User: The target is a flavodoxin from Oceanospirillales: MKTIYIPVGTVTGTAQAVADQVASALTEQGHQVVVDAAPSIAHLNVQAFDAILVVTATTGQGDIPDNLLPFYSELGDVFPLQTGKPFGVIALGDSSYMNFCGAGEKMEERLFELQAVAPVPKVTIDATETVTPDDDALFWLKEWIEVALAS

The starting design is a 72-residue minibinder: GLSPAELRYLEEKESLRRRLVRIAEVILELKEEGEYEIMRGVKEMFAEKRREFLEKYGELPEVPPEVDKVMN

Predicted starting complex, target first:
Amino acid sequence: MKTIYIPVGTVTGTAQAVADQVASALTEQGHQVVVDAAPSIAHLNVQAFDAILVVTATTGQGDIPDNLLPFYSELGDVFPLQTGKPFGVIALGDSSYMNFCGAGEKMEERLFELQAVAPVPKVTIDATETVTPDDDALFWLKEWIEVALAS
Amino acid sequence: GLSPAELRYLEEKESLRRRLVRIAEVILELKEEGEYEIMRGVKEMFAEKRREFLEKYGELPEVPPEVDKVMN
Repeated sequence: MKTIYIPVGTVTGTAQAVADQVASALTEQGHQVVVDAAPSIAHLNVQAFDAILVVTATTGQGDIPDNLLPFYSELGDVFPLQTGKPFGVIALGDSSYMNFCGAGEKMEERLFELQAVAPVPKVTIDATETVTPDDDALFWLKEWIEVALAS
Repeated sequence: GLSPAELRYLEEKESLRRRLVRIAEVILELKEEGEYEIMRGVKEMFAEKRREFLEKYGELPEVPPEVDKVMN
């Protein structure tokens, strides 16, 4: 059993729905999951989470959704090391806009700066290519669970 | 006054400067704690961000004396 923190960045609710499906899959495997649409360092520090799994949409020109932006900024300002902690990123985007999945890229870079590790590369899910992003996320999640949560 | 573009530029520069100072503080904390393996990883990332600052702004960031030796 592992404990996973899932900060969510969402604009229209799609990323939230994907996060909820991912959380259900993790819970069915016996893990404890916190899905957080108002993430903060305080929430991250409520317990010693075993892993961080970011699920985020992208807005504007590769921008982080408003609900996730305070967490992103706080991570850079406080710089709470996450050395060796496995993380994953499920990034939703639209390749018809500039900086495809830019919010996911920014979160990934921030977590690498904090010395966390990504055992599996982030997944990018393109709204121009699928109407079922939860299927793409769940497919990617199978490998992430196997590699990131092994112990 | 400053244009919106000039203000954004200066705000982004100050934001990156503050983050570099904070990372330098973390490096010093790790050194004092004897966490040399973790410190090495943070220093590598710090050096990358310092280089990005220099490339973008043409100068090294102004830092407090306490972290000057890390910034150099």

Where do they meet?

Reply: Binder helices 1 and 2 cover a hydrophobic patch at target V78, F79 and L81, bordered by acidic D77, E109 and E113. From helix 1, I23, V26 and L30 rest on target F79 and L81, R22 hydrogen-bonds to the backbone of target V78, and R19 lies against target G76. From helix 2, I38 meets target T83, V42 meets target Q115, M45 touches target F79 and E113, and K49 forms salt bridges with target E109 and E113. All structures and binding changes here are computed, and none is confirmed by measurement.

User: Relative to the start, is the F53M variant a tighter or a looser binder?

Reply: Tighter, by prediction, so it becomes the best design so far. Position 53, on helix 2, has no lasting target contact with either side chain. Elsewhere, binder R8 gains a salt bridge to target D63, and binder R19 to target E113, so the effect may be indirect.

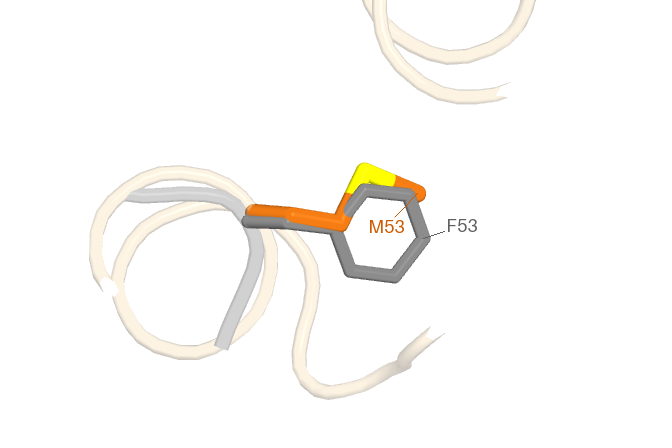
F53M, with no target residue near enough to draw; close-ups show old side chains in gray, new ones in orange and target residues in blue. Each close-up shows one of several predicted models, with close polar atoms joined by dashes; the discussion ignores those that don't recur across predictions.

User: Briefly: R22Q with L30M, and binding?

Reply: The pair is predicted to impair it greatly. The variant cannot be placed reliably on the target. Both edits alter helix 1 contacts, R22 with target V78 and L30 with target L81, and either could be responsible.

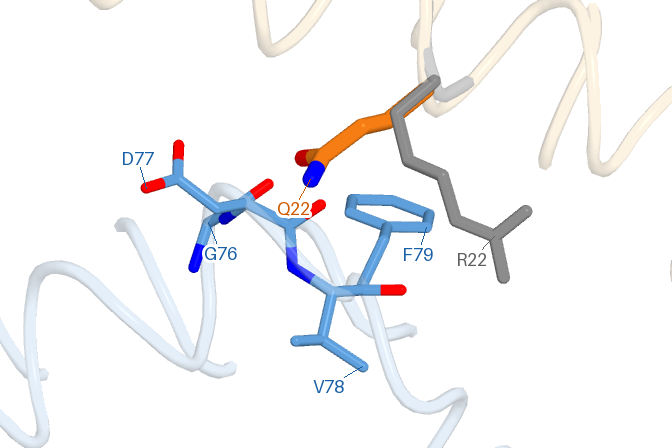
R22Q, with the variant laid onto the earlier design's pose, near target G76, D77, V78 and F79.

User: How does I23Y with V26L stack up against the best design so far?

Reply: Far behind in predicted binding, with no dependable placement. Binder I23 and V26 both lie against target F79, and V26 also reaches target L81. Enlarging both may crowd a snug hydrophobic fit.

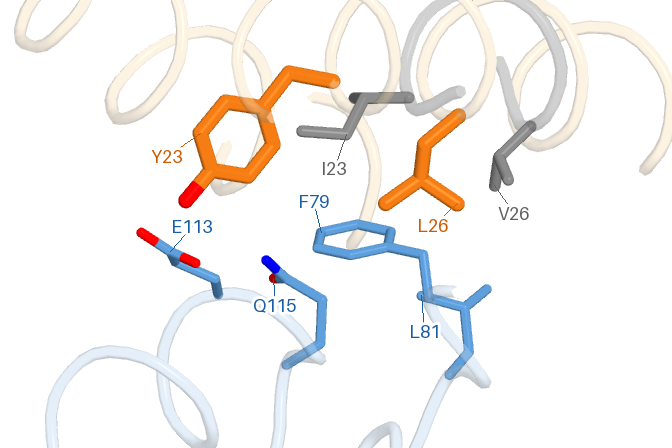
I23Y and V26L near target F79, L81, E113 and Q115.

User: Does K49Y give a tighter or a looser binder?

Reply: A much looser one, as computed, and its position on the target is uncertain. Tyrosine cannot form the salt bridges that K49 makes with target E109 and E113. Losing that charge, with acidic E48 next door on the binder, plausibly leaves helix 2 poorly matched to this edge.

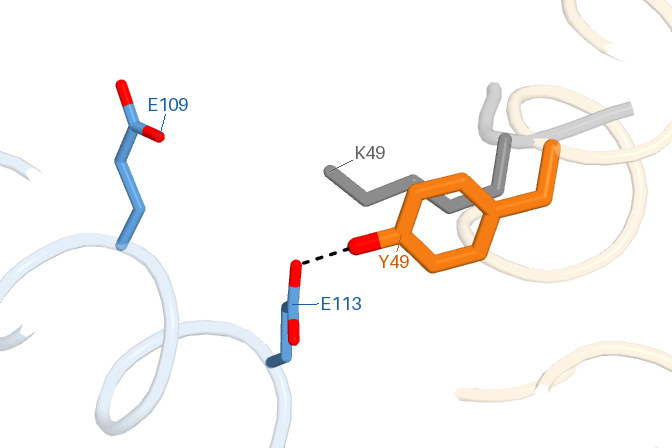
K49Y near target E109 and E113.

User: What do R8L and I23L together do to binding?

Reply: They are expected to weaken it severely, and no trustworthy bound arrangement emerges. On helix 1, R8L removes the charge paired with target D63, while I23L shifts the branching of a side chain touching target F79. Their effects cannot be separated.

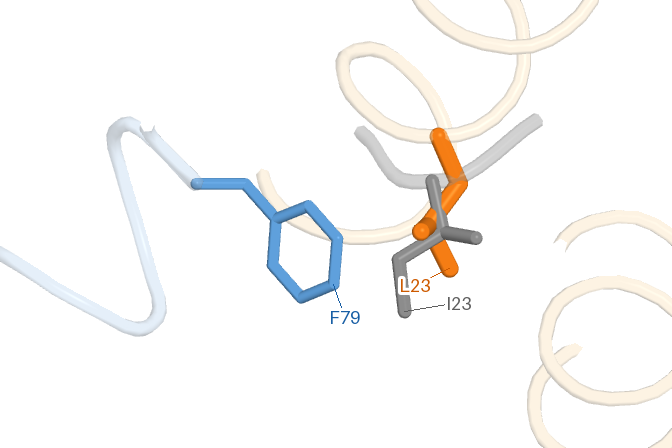
I23L beside target F79.

User: Where does M45I with E48K stand against the best design so far?

Reply: Ahead in predicted binding, and both edits carry forward. I45 keeps methionine's contacts with target F79 and E113. E48 has no steady partner, whereas K48 pairs with target E109, which binder K49 releases. Binder R19 trades target E113 for D77 and the S73 backbone, and binder R8 loses target D63. Reversing a charge beside an acidic edge makes chemical sense, though the isoleucine may contribute too.

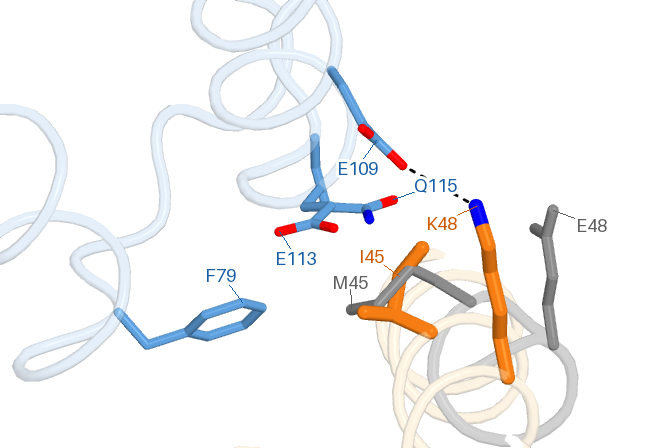
M45I and E48K near target F79, E109, E113 and Q115.

User: Is the variant with R19E and L30K tighter or looser?

Reply: Looser, the prediction says. E19 replaces an unfavorable closeness to target R110 with a salt bridge, but gives up target D77 and the S73 backbone. K30 still touches target L81, though it brings charge to a hydrophobic spot, and binder V42 loses target F79 and Q115. The new salt bridge apparently does not cover these costs.

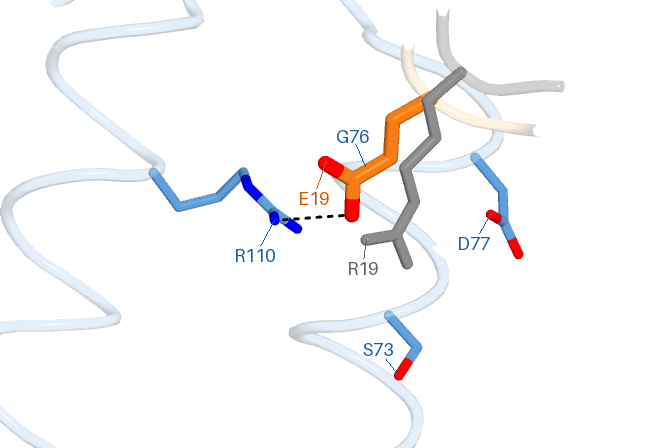
R19E near target S73, G76, D77 and R110.

User: In short, how do S15A and K49E affect binding?

Reply: They cause a large predicted loss. S15, on helix 1, only grazes target D77, and alanine has no regular contact. E49 turns the salt bridge with target E113 into a meeting of negative charges, the likelier cause. Binder R18 and R19 also lose contacts with target D77.

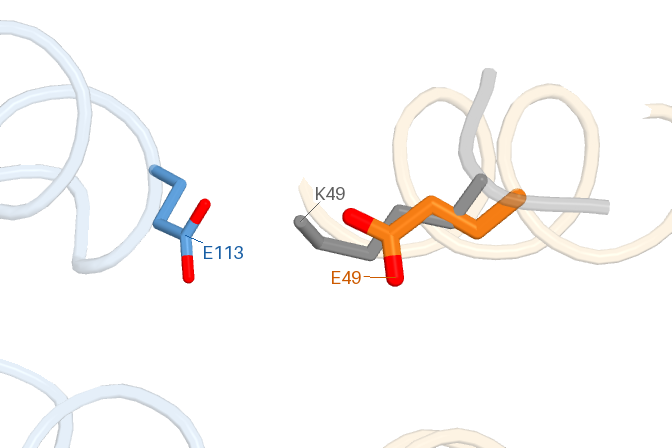
K49E beside target E113.

User: How does I45R compare with the best design so far?

Reply: It falls behind in computed binding. Arginine gains a salt bridge to target E109 and lies against target F112 and E113, but leaves F79. Binder R22 also stops resting on target V78. Hydrophobic contact with target F79 seems worth more here than another charge pair.

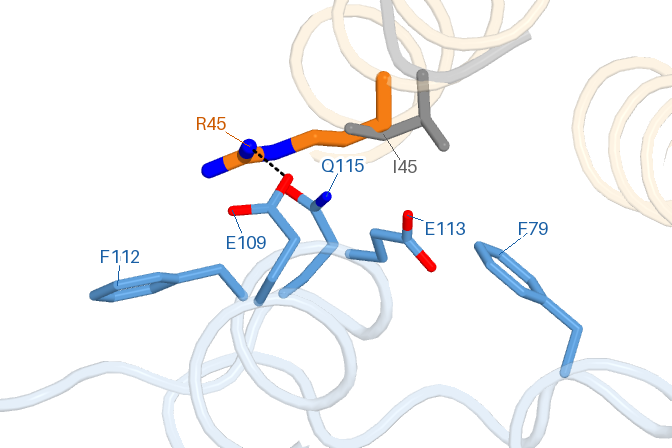
I45R near target F79, E109, F112, E113 and Q115.

User: Tighter or looser with I38V?

Reply: Neither; predicted affinity is about the same, and the edit is not kept. Valine still touches target T83 from helix 2, so isoleucine's extra carbon appears to add little.

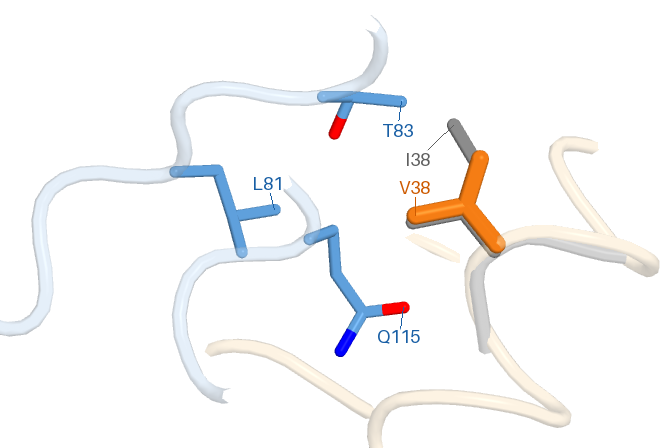
I38V near target L81, T83 and Q115.

User: Briefly: R22F plus I38S, and binding?

Reply: They impair it sharply in the prediction, which finds no convincing placement. Phenylalanine's ring cannot make arginine's hydrogen bond to the target V78 backbone, and serine offers less surface to target T83. Either loss could matter.

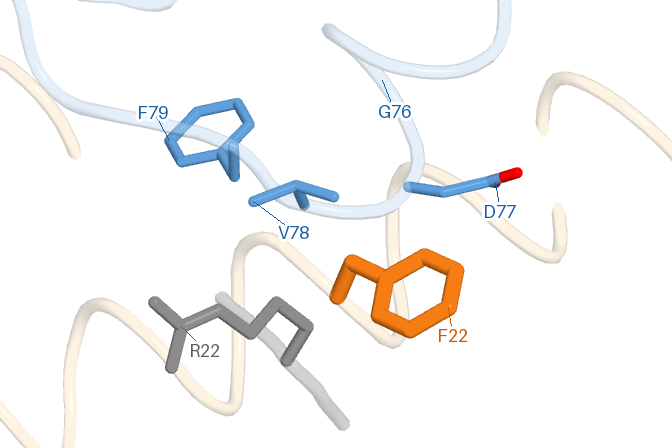
R22F near target G76, D77, V78 and F79.

User: How does R22Q with K48R measure up?

Reply: Far behind the best design so far, as modelled. Q22 keeps the hydrogen bond to the target V78 backbone but no longer lies against that residue. R48 pairs with target E113 instead of E109. Every variant replacing R22 fares badly, suggesting that its long side chain matters, although each carries a second edit.

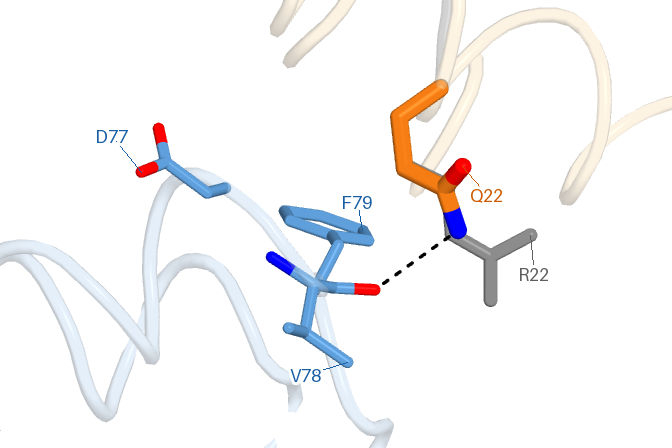
R22Q near target D77, V78 and F79.

User: Do S15Y and G41T make a tighter or a looser binder?

Reply: Much looser, according to the prediction. S15 and G41, on helices 1 and 2, only brush the target, whereas Y15 hydrogen-bonds to target R110 and T41 to target Q115. However, binder R19 leaves target S73 and D77 for E113. The added bulk may disturb the fit, but the contacts do not clearly explain so large a loss.

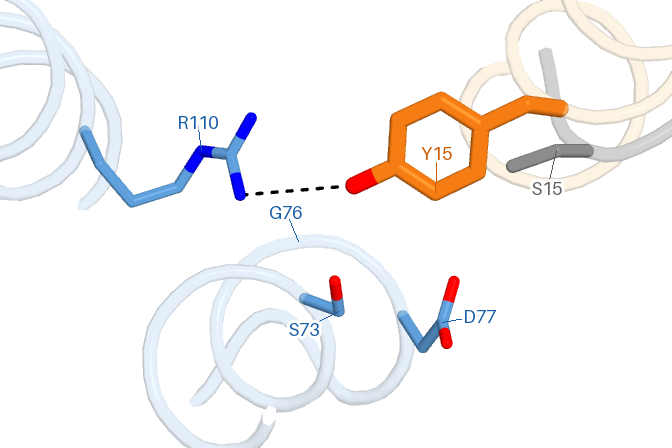
S15Y near target S73, G76, D77 and R110.

User: What does K43Y do to binding?

Reply: Essentially nothing is the prediction, so K43 stays. Neither side chain at this helix 2 position keeps contact with the target, which fits the lack of effect.

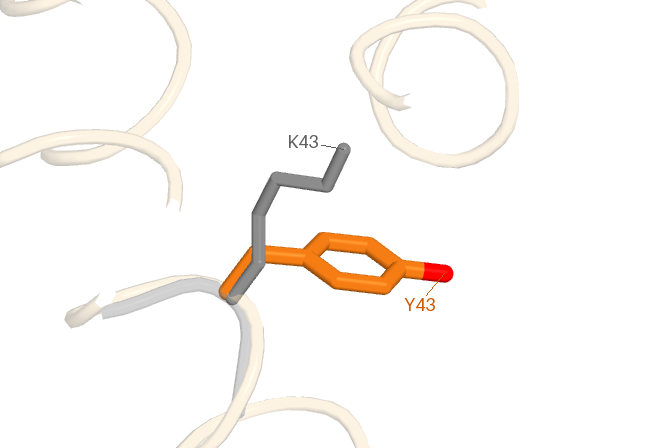
K43Y, with no target residue close enough to draw.

User: How does S15K with I38G stack up?

Reply: Roughly level in predicted binding, and neither edit is kept. K15, like serine, just skims target D77. G38 gives up target T83, and binder V42 loses target F79. Unless the lysine compensates, the T83 contact looks dispensable, which casts more suspicion on R22F in the earlier pairing with I38S.

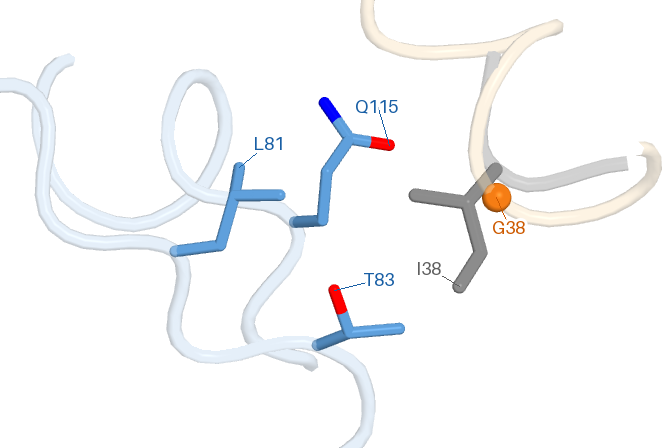
I38G near target L81, T83 and Q115.

User: Is the L7I and I45F variant tighter or looser?

Reply: It is predicted to be far looser. Position 7, on helix 1, has no stable target contact either way. F45 lies against target F112 and E113 but loses F79, and binder R19 shifts from target S73 and D77 to E113. The ring may be too large for isoleucine's place, echoing I45R, though L7I could contribute.

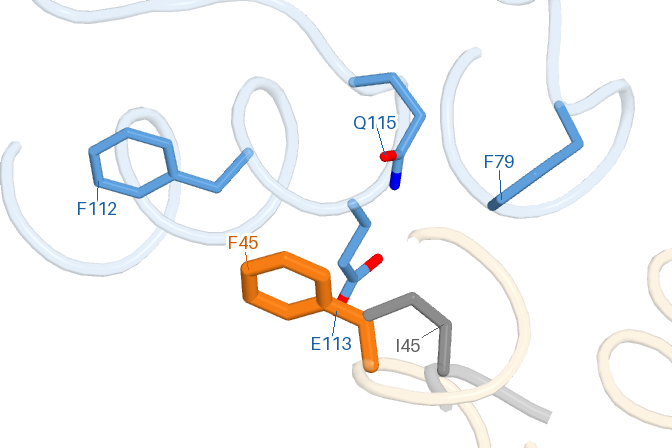
I45F near target F79, F112, E113 and Q115.

User: Briefly: K48N with K49R, and binding?

Reply: No appreciable effect is predicted, so both lysines stay. N48 loses the salt bridge to target E109, while R49 preserves the one to target E113. Binder R19 again moves from target S73 and D77 to E113, so that shift need not be costly. One positive residue across binder positions 48 and 49 may be enough.

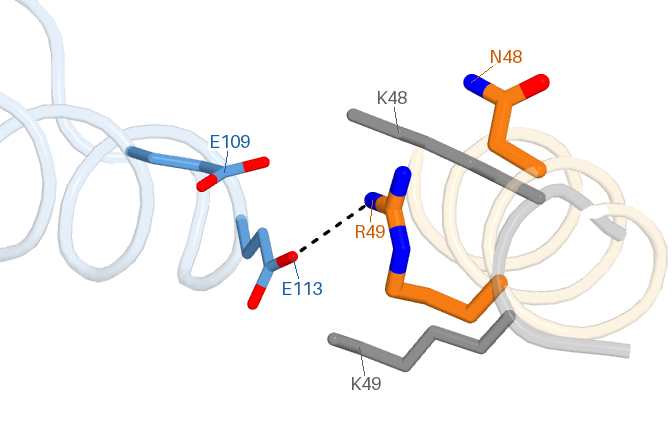
K48N and K49R near target E109 and E113.

User: Where does V42T stand against the best design so far?

Reply: Behind it in expected binding. Valine rests on target F79 and Q115. Threonine keeps F79 and hydrogen-bonds to Q115, as does the backbone of binder I38 in this variant. Swapping a methyl for a hydroxyl beside a hydrophobic patch probably costs more in shed water and lost packing than those bonds repay.

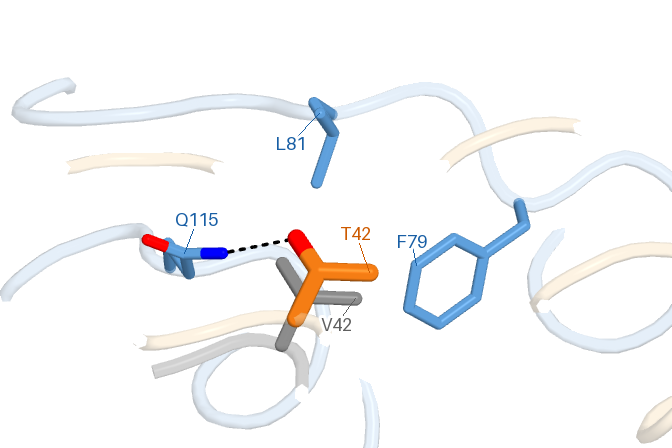
V42T near target F79, L81 and Q115.

User: Is I23V with K49Y tighter or looser?

Reply: Tighter, by prediction, and both edits are kept. V23 still touches target F79. Y49 replaces the salt bridge to target E113 with a hydrogen bond and close packing, while binder K48 now pairs with both target E109 and E113. Binder R8 regains target D63, binder R19 loses target S73 and D77, and binder E52 sits near the like-charged target E109.

K49Y alone brings a large predicted loss in the earlier design with E48. Here K48 may supply the charge and free position 49 for tyrosine, but I23V and M45I also distinguish these variants.

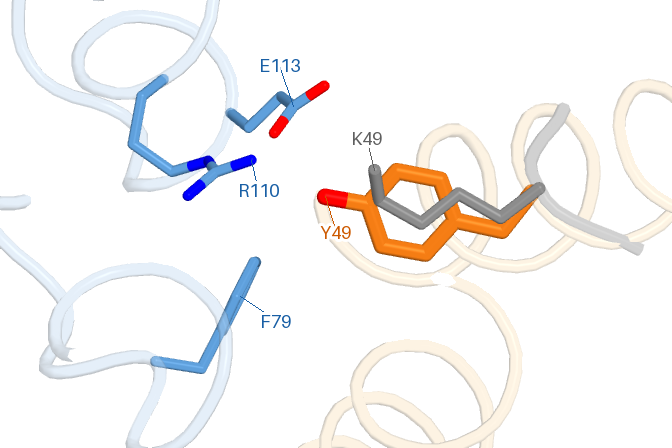
K49Y near target F79, R110 and E113.

User: Which design is best overall?

Reply: The one combining I23V, M45I, E48K, K49Y and F53M. Its predicted binding is far better than the start's, and its interface is modelled with confidence.

Its sequence is: GLSPAELRYLEEKESLRRRLVRVAEVILELKEEGEYEIMRGVKEIFAKYRREMLEKYGELPEVPPEVDKVMN

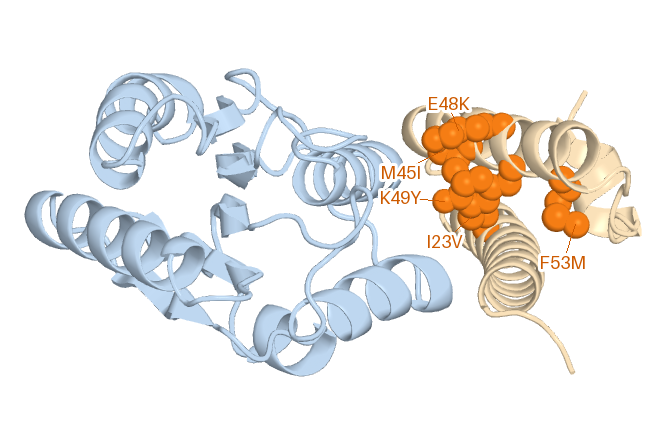
The final complex, with the target pale blue, the binder pale orange and side chains that differ from the start as orange spheres.

User: What does this target want from a binder?

Reply: The predictions favor compact hydrophobic side chains over target F79 and L81, supplied by binder V23, V26, L30 and I45, with V42 nearby against target Q115. They also favor keeping binder R22 against target V78 and its backbone, though that evidence comes from paired edits.

Around this core they favor positive charge: binder R8 toward target D63, R18 toward target D77, and lysine or arginine at 48 or 49 toward target E109 and E113. Tyrosine at 49 does well in the design that has K48. Binder positions 38 and 43 look tolerant, and M53 appears to help indirectly.

The predictions argue against arginine or phenylalanine at binder position 45, threonine at 42, glutamate at 49, and enlarging 23 and 26 together. A new hydrogen bond or salt bridge is a poor trade in these models when it costs hydrophobic contact around target F79.